Designing a minibinder against an MSP domain-containing protein

The target is an MSP domain-containing protein from Osteoglossocephalai.

Target sequence: LHQMPRGDRPLAVAPQLAVFLFPSEMAFYAEQRSTHRRVLTLYNPYTFSLSFKMWCTAPSLYRVVEAEGSVRAKSCVDLVVRHLDVSPRNWGRRDRFRMEVRGGGQVGRREIWAELKGGREEEEQRGGQQRAPPPLTALSPLLVPTHTRLPLPACTGLITMVFLQ

Starting binder: MSYLSEKELEELLEAAESKGFRSEIAAEFLKEFIELYKKLKDDPDADEDFFRRFFDRLKKYILNQ

A model of the two together, with the target as the first chain:
Amino acid sequence: LHQMPRGDRPLAVAPQLAVFLFPSEMAFYAEQRSTHRRVLTLYNPYTFSLSFKMWCTAPSLYRVVEAEGSVRAKSCVDLVVRHLDVSPRNWGRRDRFRMEVRGGGQVGRREIWAELKGGREEEEQRGGQQRAPPPLTALSPLLVPTHTRLPLPACTGLITMVFLQ
Amino acid sequence: MSYLSEKELEELLEAAESKGFRSEIAAEFLKEFIELYKKLKDDPDADEDFFRRFFDRLKKYILNQ
């Protein structure tokens, strides 16, 4: 086994795996139940399989199906994120997710944000403590890929379906 | 990989934007996909067919508008 490749293998020099996870931000609107469920799609642009695992800074507030698994080469997988507690005490809250992928002896990481938005007046009142620029284009319940969680070659077909709408 | 030149990529993006994507999601996806392509075009572990299939379909979409 290769337990002594310290400094011989350029793992520390090699670039991290790119993590193509779309969309790159999630917005949940407390008063719109249709937004309490968001779909993220992880695409594998590599010639080897990727394993993945997702982490969250507030895991009790979310349910992710599935939070870990694998994606074959040239394929994609959908992850469904559901917000579990949209009560006013959580309005304006921003939480961080980290997607970690592994494959080909390499690792890649990407972090994305999730925000729970309440009424406009409450968002303005609560933004003073932990504000970050709001995601301007992160909202869309029209993610067609939620209906096409299919294997090869479905991930490129998903792009075509999005454009045909 | 050198499936598309920089000029061809810019022309394709401009044409797609001028035809009007049906949603902001499609426009965002294209931007992120192009950024991914620019990052991985010289990576030997990247799958050229992954990118080629998307760009071929995008070209067909633009031509059929």

Every structure and outcome here reflects a computer model's view of the interface, with nothing measured in a lab.

Round 1 applies R22->Q/D43->E/F50->R to the starting binder, our first baseline, and predicted affinity is much lower. In the baseline, F50 on helix 3 rests against the target's Y43, P45 and C155, R22 hydrogen-bonds to the backbone of target L164, and D43 grazes target Y46. The variant cannot be placed reliably. A charged arginine in a largely nonpolar site is a plausible cause, though the other substitutions may contribute.

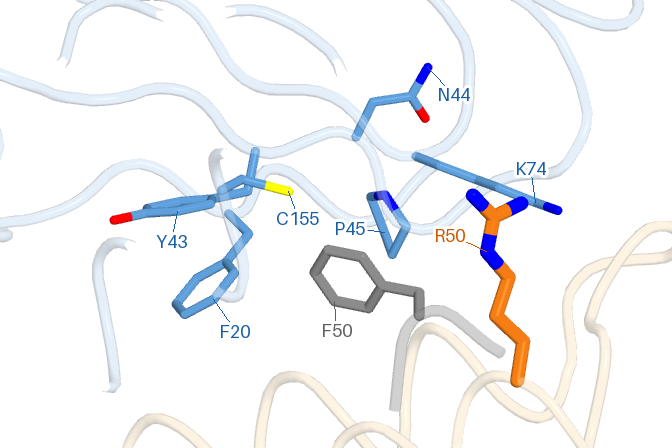
F50->R overlaid on the baseline pose near target Y43, P45 and C155, with the old side chain gray, the new one orange and target residues blue. Here and below, any dashes link polar atoms that lie close in one sampled model; some don't hold up in repeat predictions, and the text doesn't count them.

Round 2, F33->P/D45->Q/R57->Q, is predicted to be strongly deleterious. F33 normally touches target F20, the loop residue D45 meets target Y46, T47, F48 and Q106, and R57 makes only glancing contact. No dependable pose emerges. Proline may do double damage, removing an aromatic contact and disrupting helix 2.

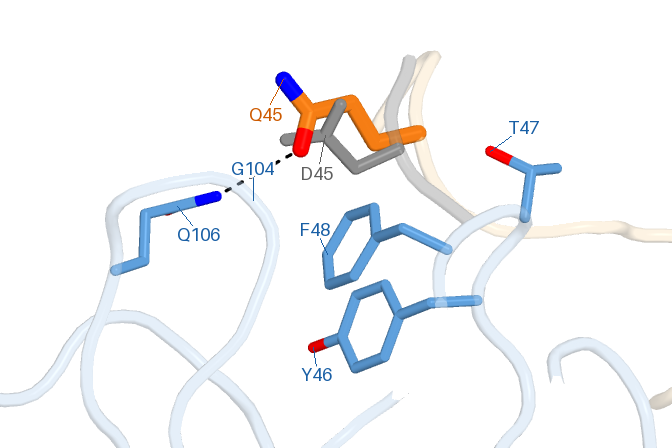
D45->Q beside target Y46, T47, F48 and Q106.

With R22->K/D45->G in round 3, predicted affinity is lower. The binder shifts, and K22 lacks arginine's hold on target L164. G45 keeps the backbone hydrogen bonds to target T47 but, having no side chain, gives up target Y46, F48 and Q106. Either substitution could be responsible.

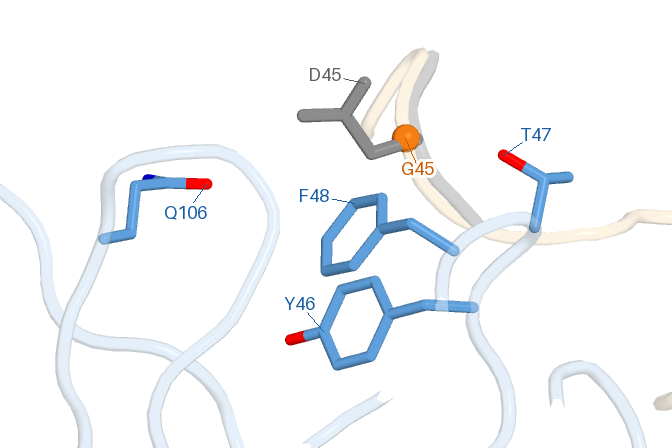
D45->G with target Y46, T47, F48 and Q106.

Round 4 tries L36->I/F54->L, and predicted affinity is higher. Position 54 trades the target's I159 and F163 for its F20 and Y43, while position 36 keeps target F20 and leaves target P45. The pose adjusts, bringing binder F50 against target K74 and S75. Leucine may fit well against the aromatic rings on the target's strands, but its effect cannot be separated from isoleucine's. Both substitutions enter the baseline.

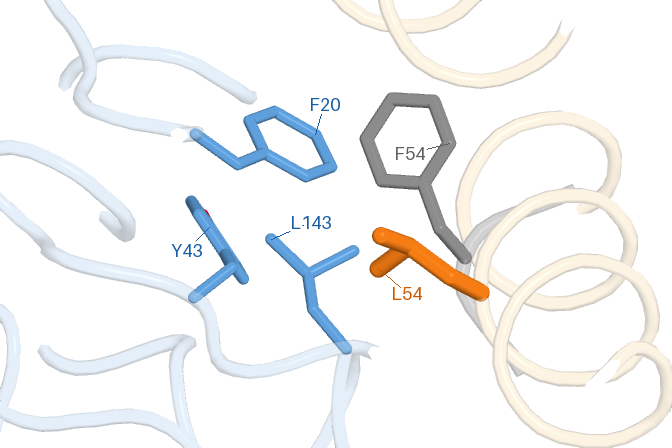
F54->L near target F20 and Y43, with the old binder overlaid on the new pose.

In round 5, I25->S/F29->Y/A46->F gives much lower predicted affinity. Serine loses isoleucine's packing against target F22 and F163. Y29 forms hydrogen bonds with the target's R110 and V19 backbone but leaves its Y43 and F163, and binder F46 finds no lasting partner. The binder sits differently, suggesting that the new polar contacts do not compensate for the lost nonpolar fit.

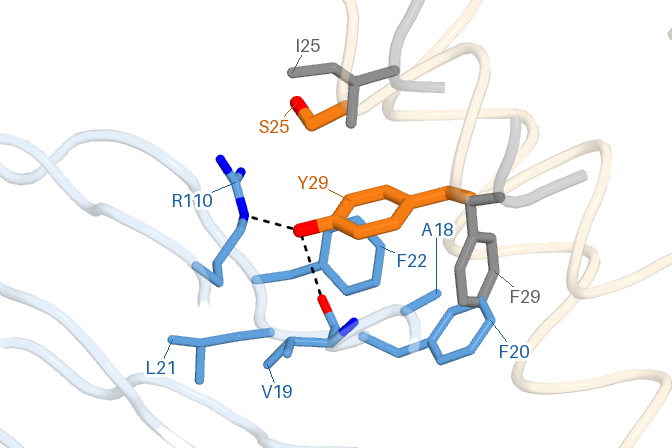
F29->Y and I25->S near target V19, F20, F22 and R110, with the old binder overlaid on the new pose.

Round 6 brings D47->Y/R57->L, which is predicted to be highly deleterious. In the baseline, D47 lies against target K74 and shares a backbone hydrogen bond with target P45, while R57 has no stable contact. The variant's placement is uncertain, but a small acidic residue probably suits this loop and the nearby lysine better than a bulky ring does.

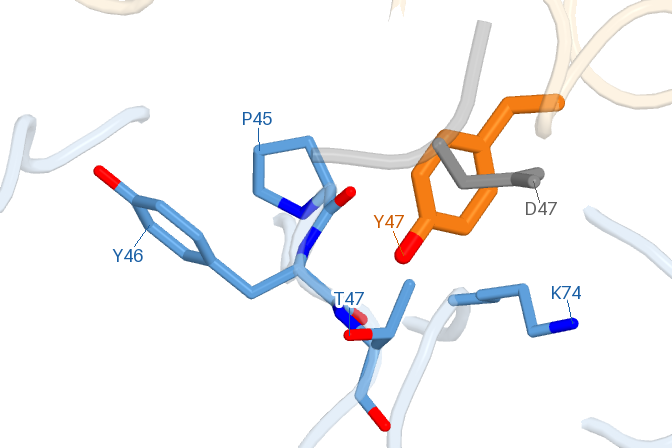
D47->Y overlaid on the baseline pose near target P45 and K74.

For L40->I/A46->E/D47->S in round 7, predicted affinity is far lower. The binder adopts another pose, in which E46 forms a salt bridge with target K74. Meanwhile, position 40 loses target A18, P45 and Y46, and position 47 loses target P45 and K74. The new charge pair appears to be a poor exchange for those contacts.

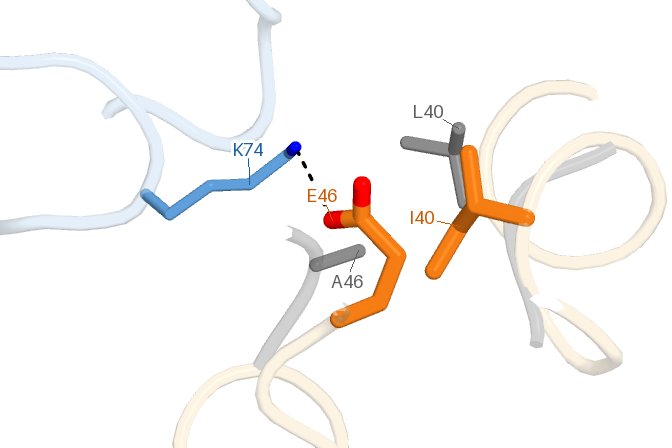
L40->I and A46->E with target K74, the old binder overlaid on the new pose.

Round 8, L4->I/E24->R/R53->N, is predicted to be beneficial. Of the old residues, only R53 even brushes the target, at its K74, and none of the replacements makes steady contact. The pose shifts and sheds some packing, including that on target F163, so the contacts do not explain the gain. All three substitutions join the baseline.

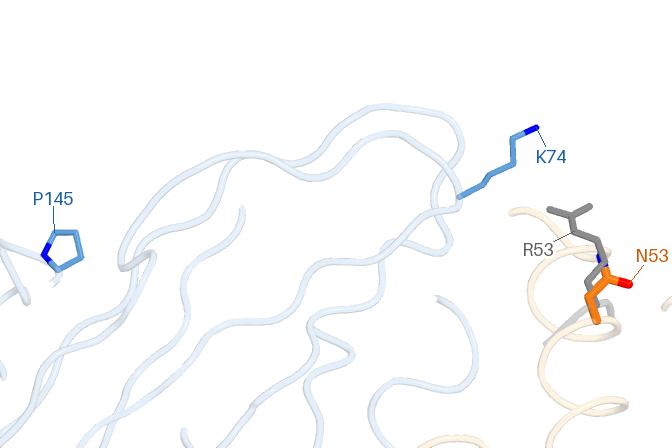
R53->N with target K74 and P145.

Round 9 makes E28->F/F33->I/L40->I, and predicted affinity is much lower. These helix 2 positions previously cover the target's F22, its F20, and its A18, P45 and Y46 patch, respectively. The variant has no trustworthy pose. Since every replacement is hydrophobic, shape may matter here: isoleucine branches close to the backbone and may not reach the same surfaces.

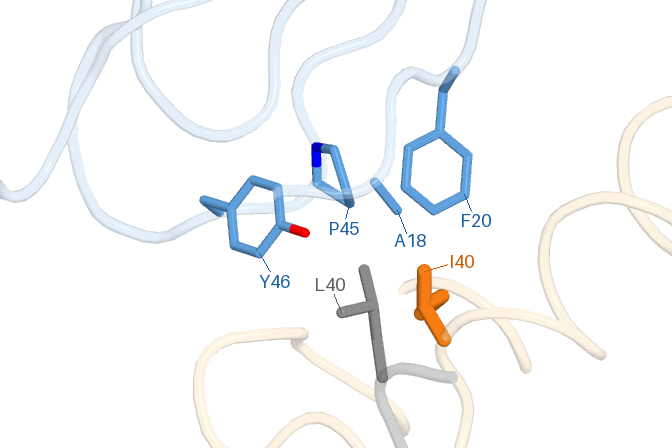
L40->I with target A18, F20, P45 and Y46.

F29->I/I36->N/R57->K, in round 10, is predicted to be strongly deleterious. Where F29 spans target F20, F22 and Y43, I29 touches target F22 and L158 in a shifted pose. N36 still meets target F20, but offers a polar amide to a nonpolar ring, and K57 stays off the interface. Poorer coverage of the aromatic patch is the likely cost.

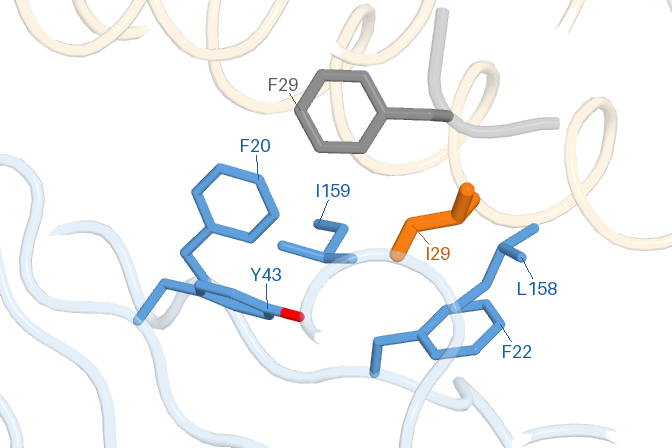
F29->I among target F20, F22, Y43 and L158.

Round 11 tests D45->G/E48->L, and predicted affinity is about the same. Despite a shift in pose, G45 preserves the hydrogen bonds to target T47, losing only the packing on target F48. Binder position 48 has no steady contact either way. This suggests that the backbone does most of the work at position 45. The baseline stays as it is.

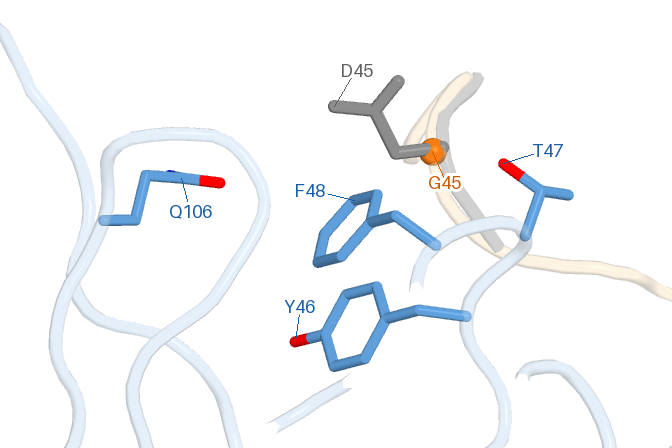
D45->G beside target T47 and F48.

In round 12, D45->G/E48->L/L58->A is predicted to be neutral. The loop behaves as in the previous round, and A58 just grazes target I159, where L58 has no lasting contact. A large side chain seems dispensable at position 58. None of these substitutions is carried forward.

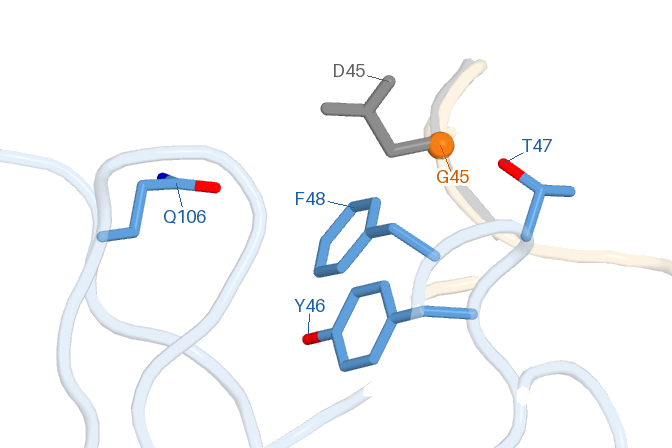
D45->G near target Y46, T47, F48 and Q106.

Round 13 introduces L40->R/D45->F, and predicted affinity is lower. F45 lies against target Y46, F48 and Q106, and binder D43 gains a hydrogen bond to target Y46. However, position 45 no longer hydrogen-bonds to target T47, and R40 abandons the target's A18, P45 and Y46. Those losses apparently outweigh the additions.

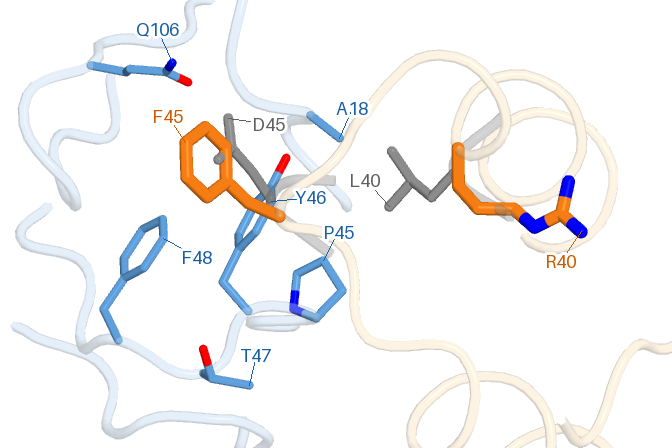
D45->F and L40->R with target A18, P45, Y46, T47 and F48.

With F33->A/L40->F/F51->Y in round 14, predicted affinity is far lower. The substitutions remove a ring from beside target F20, enlarge the residue facing target A18, P45 and Y46, and add a hydroxyl to a ring touching target P45. A gap and crowding are both possible, but there is no reliable pose to check.

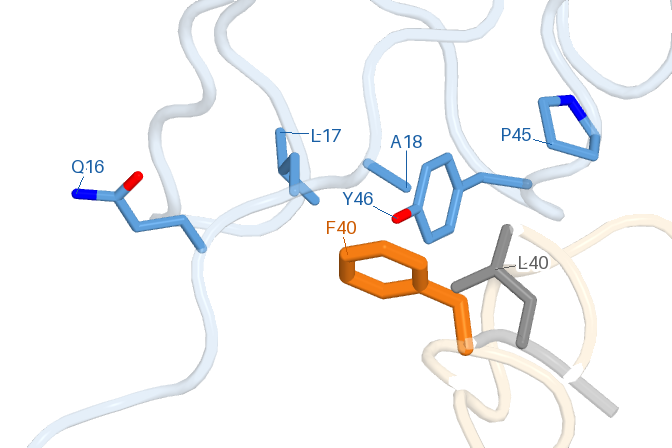
L40->F overlaid on the baseline pose near target A18, P45 and Y46.

Round 15, E32->Y/A46->Y/R57->V, is predicted to be highly deleterious. Y32 keeps contact with target F20 and hydrogen-bonds to the target's R110 and the backbone of its V19 and L21, but glutamate's salt bridge to target R110 disappears. Binder positions 46 and 57 still make little or no contact. The lost charge pairing may matter, though the contacts alone hardly explain so large a drop.

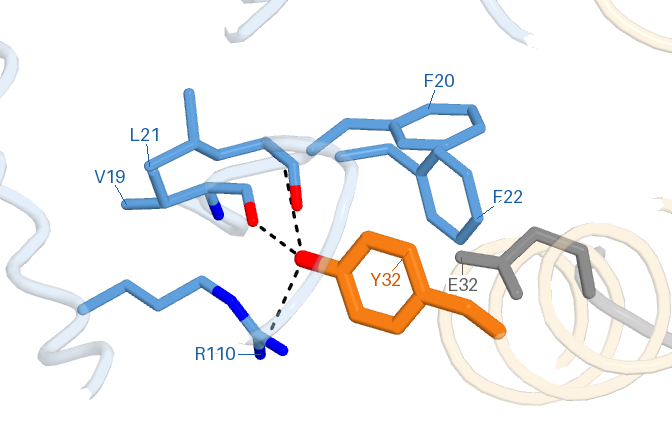
E32->Y with target V19, F20, L21 and R110.

Round 16 applies F29->L/I36->K/A46->F, and predicted affinity is much lower. The variant cannot be positioned with confidence. It lacks the ring that spans target F20, F22 and Y43, and carries a charge where I36 meets target F20. Both seem likelier causes than the change at binder position 46, which only skims the target in the baseline.

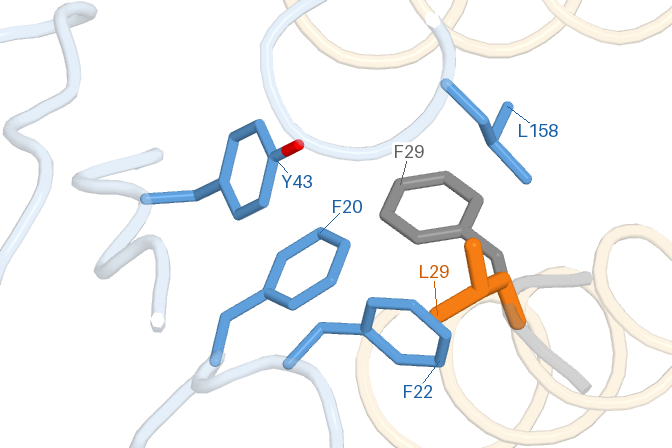
F29->L overlaid on the baseline pose near target F20, F22 and Y43.

The best design overall comes from round 8 and carries L4->I/E24->R/L36->I/R53->N/F54->L. Its predicted affinity is much higher than the starting binder's, and its interface is modelled with confidence.

Final binder: MSYISEKELEELLEAAESKGFRSRIAAEFLKEFIEIYKKLKDDPDADEDFFRNLFDRLKKYILNQ

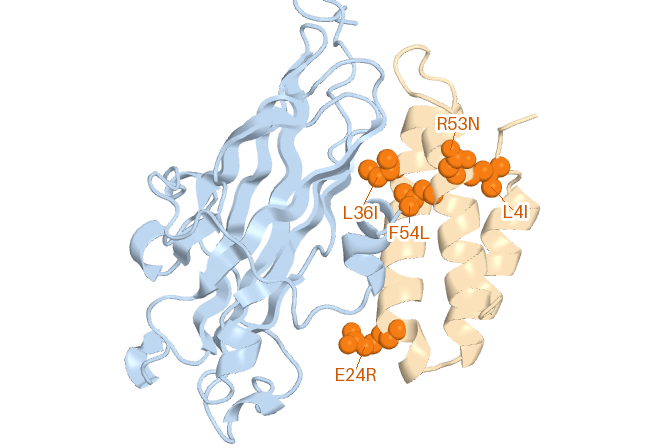
The final complex, with the target pale blue, the binder pale orange and side chains that differ from the start as orange spheres.

The predictions favor a binder that covers the target's aromatic F20, F22 and Y43 with well-fitted nonpolar side chains: phenylalanine at 29 and 33, isoleucine at 25 and 36, and leucine at 54. Binder L40, F50 and F51 extend that surface around target P45. Acidic residues complete the face, with E28 against target F22 and E32 paired with target R110. In the binder's loop, positions 45 and 47 supply backbone hydrogen bonds to target T47 and P45. Aspartate is retained at 47, while either aspartate or glycine appears to serve at 45 in the final design.

The predictions disfavor variants that put polar or charged residues at the nonpolar positions, proline in helix 2, or bulky rings at 45 and 47, and also those that replace F29, F33 or L40, even with another hydrophobic residue. Because substitutions always come in groups, these preferences are inferences. Together they favor preserving the nonpolar fit and the loop's backbone bonds over adding new polar contacts at their expense.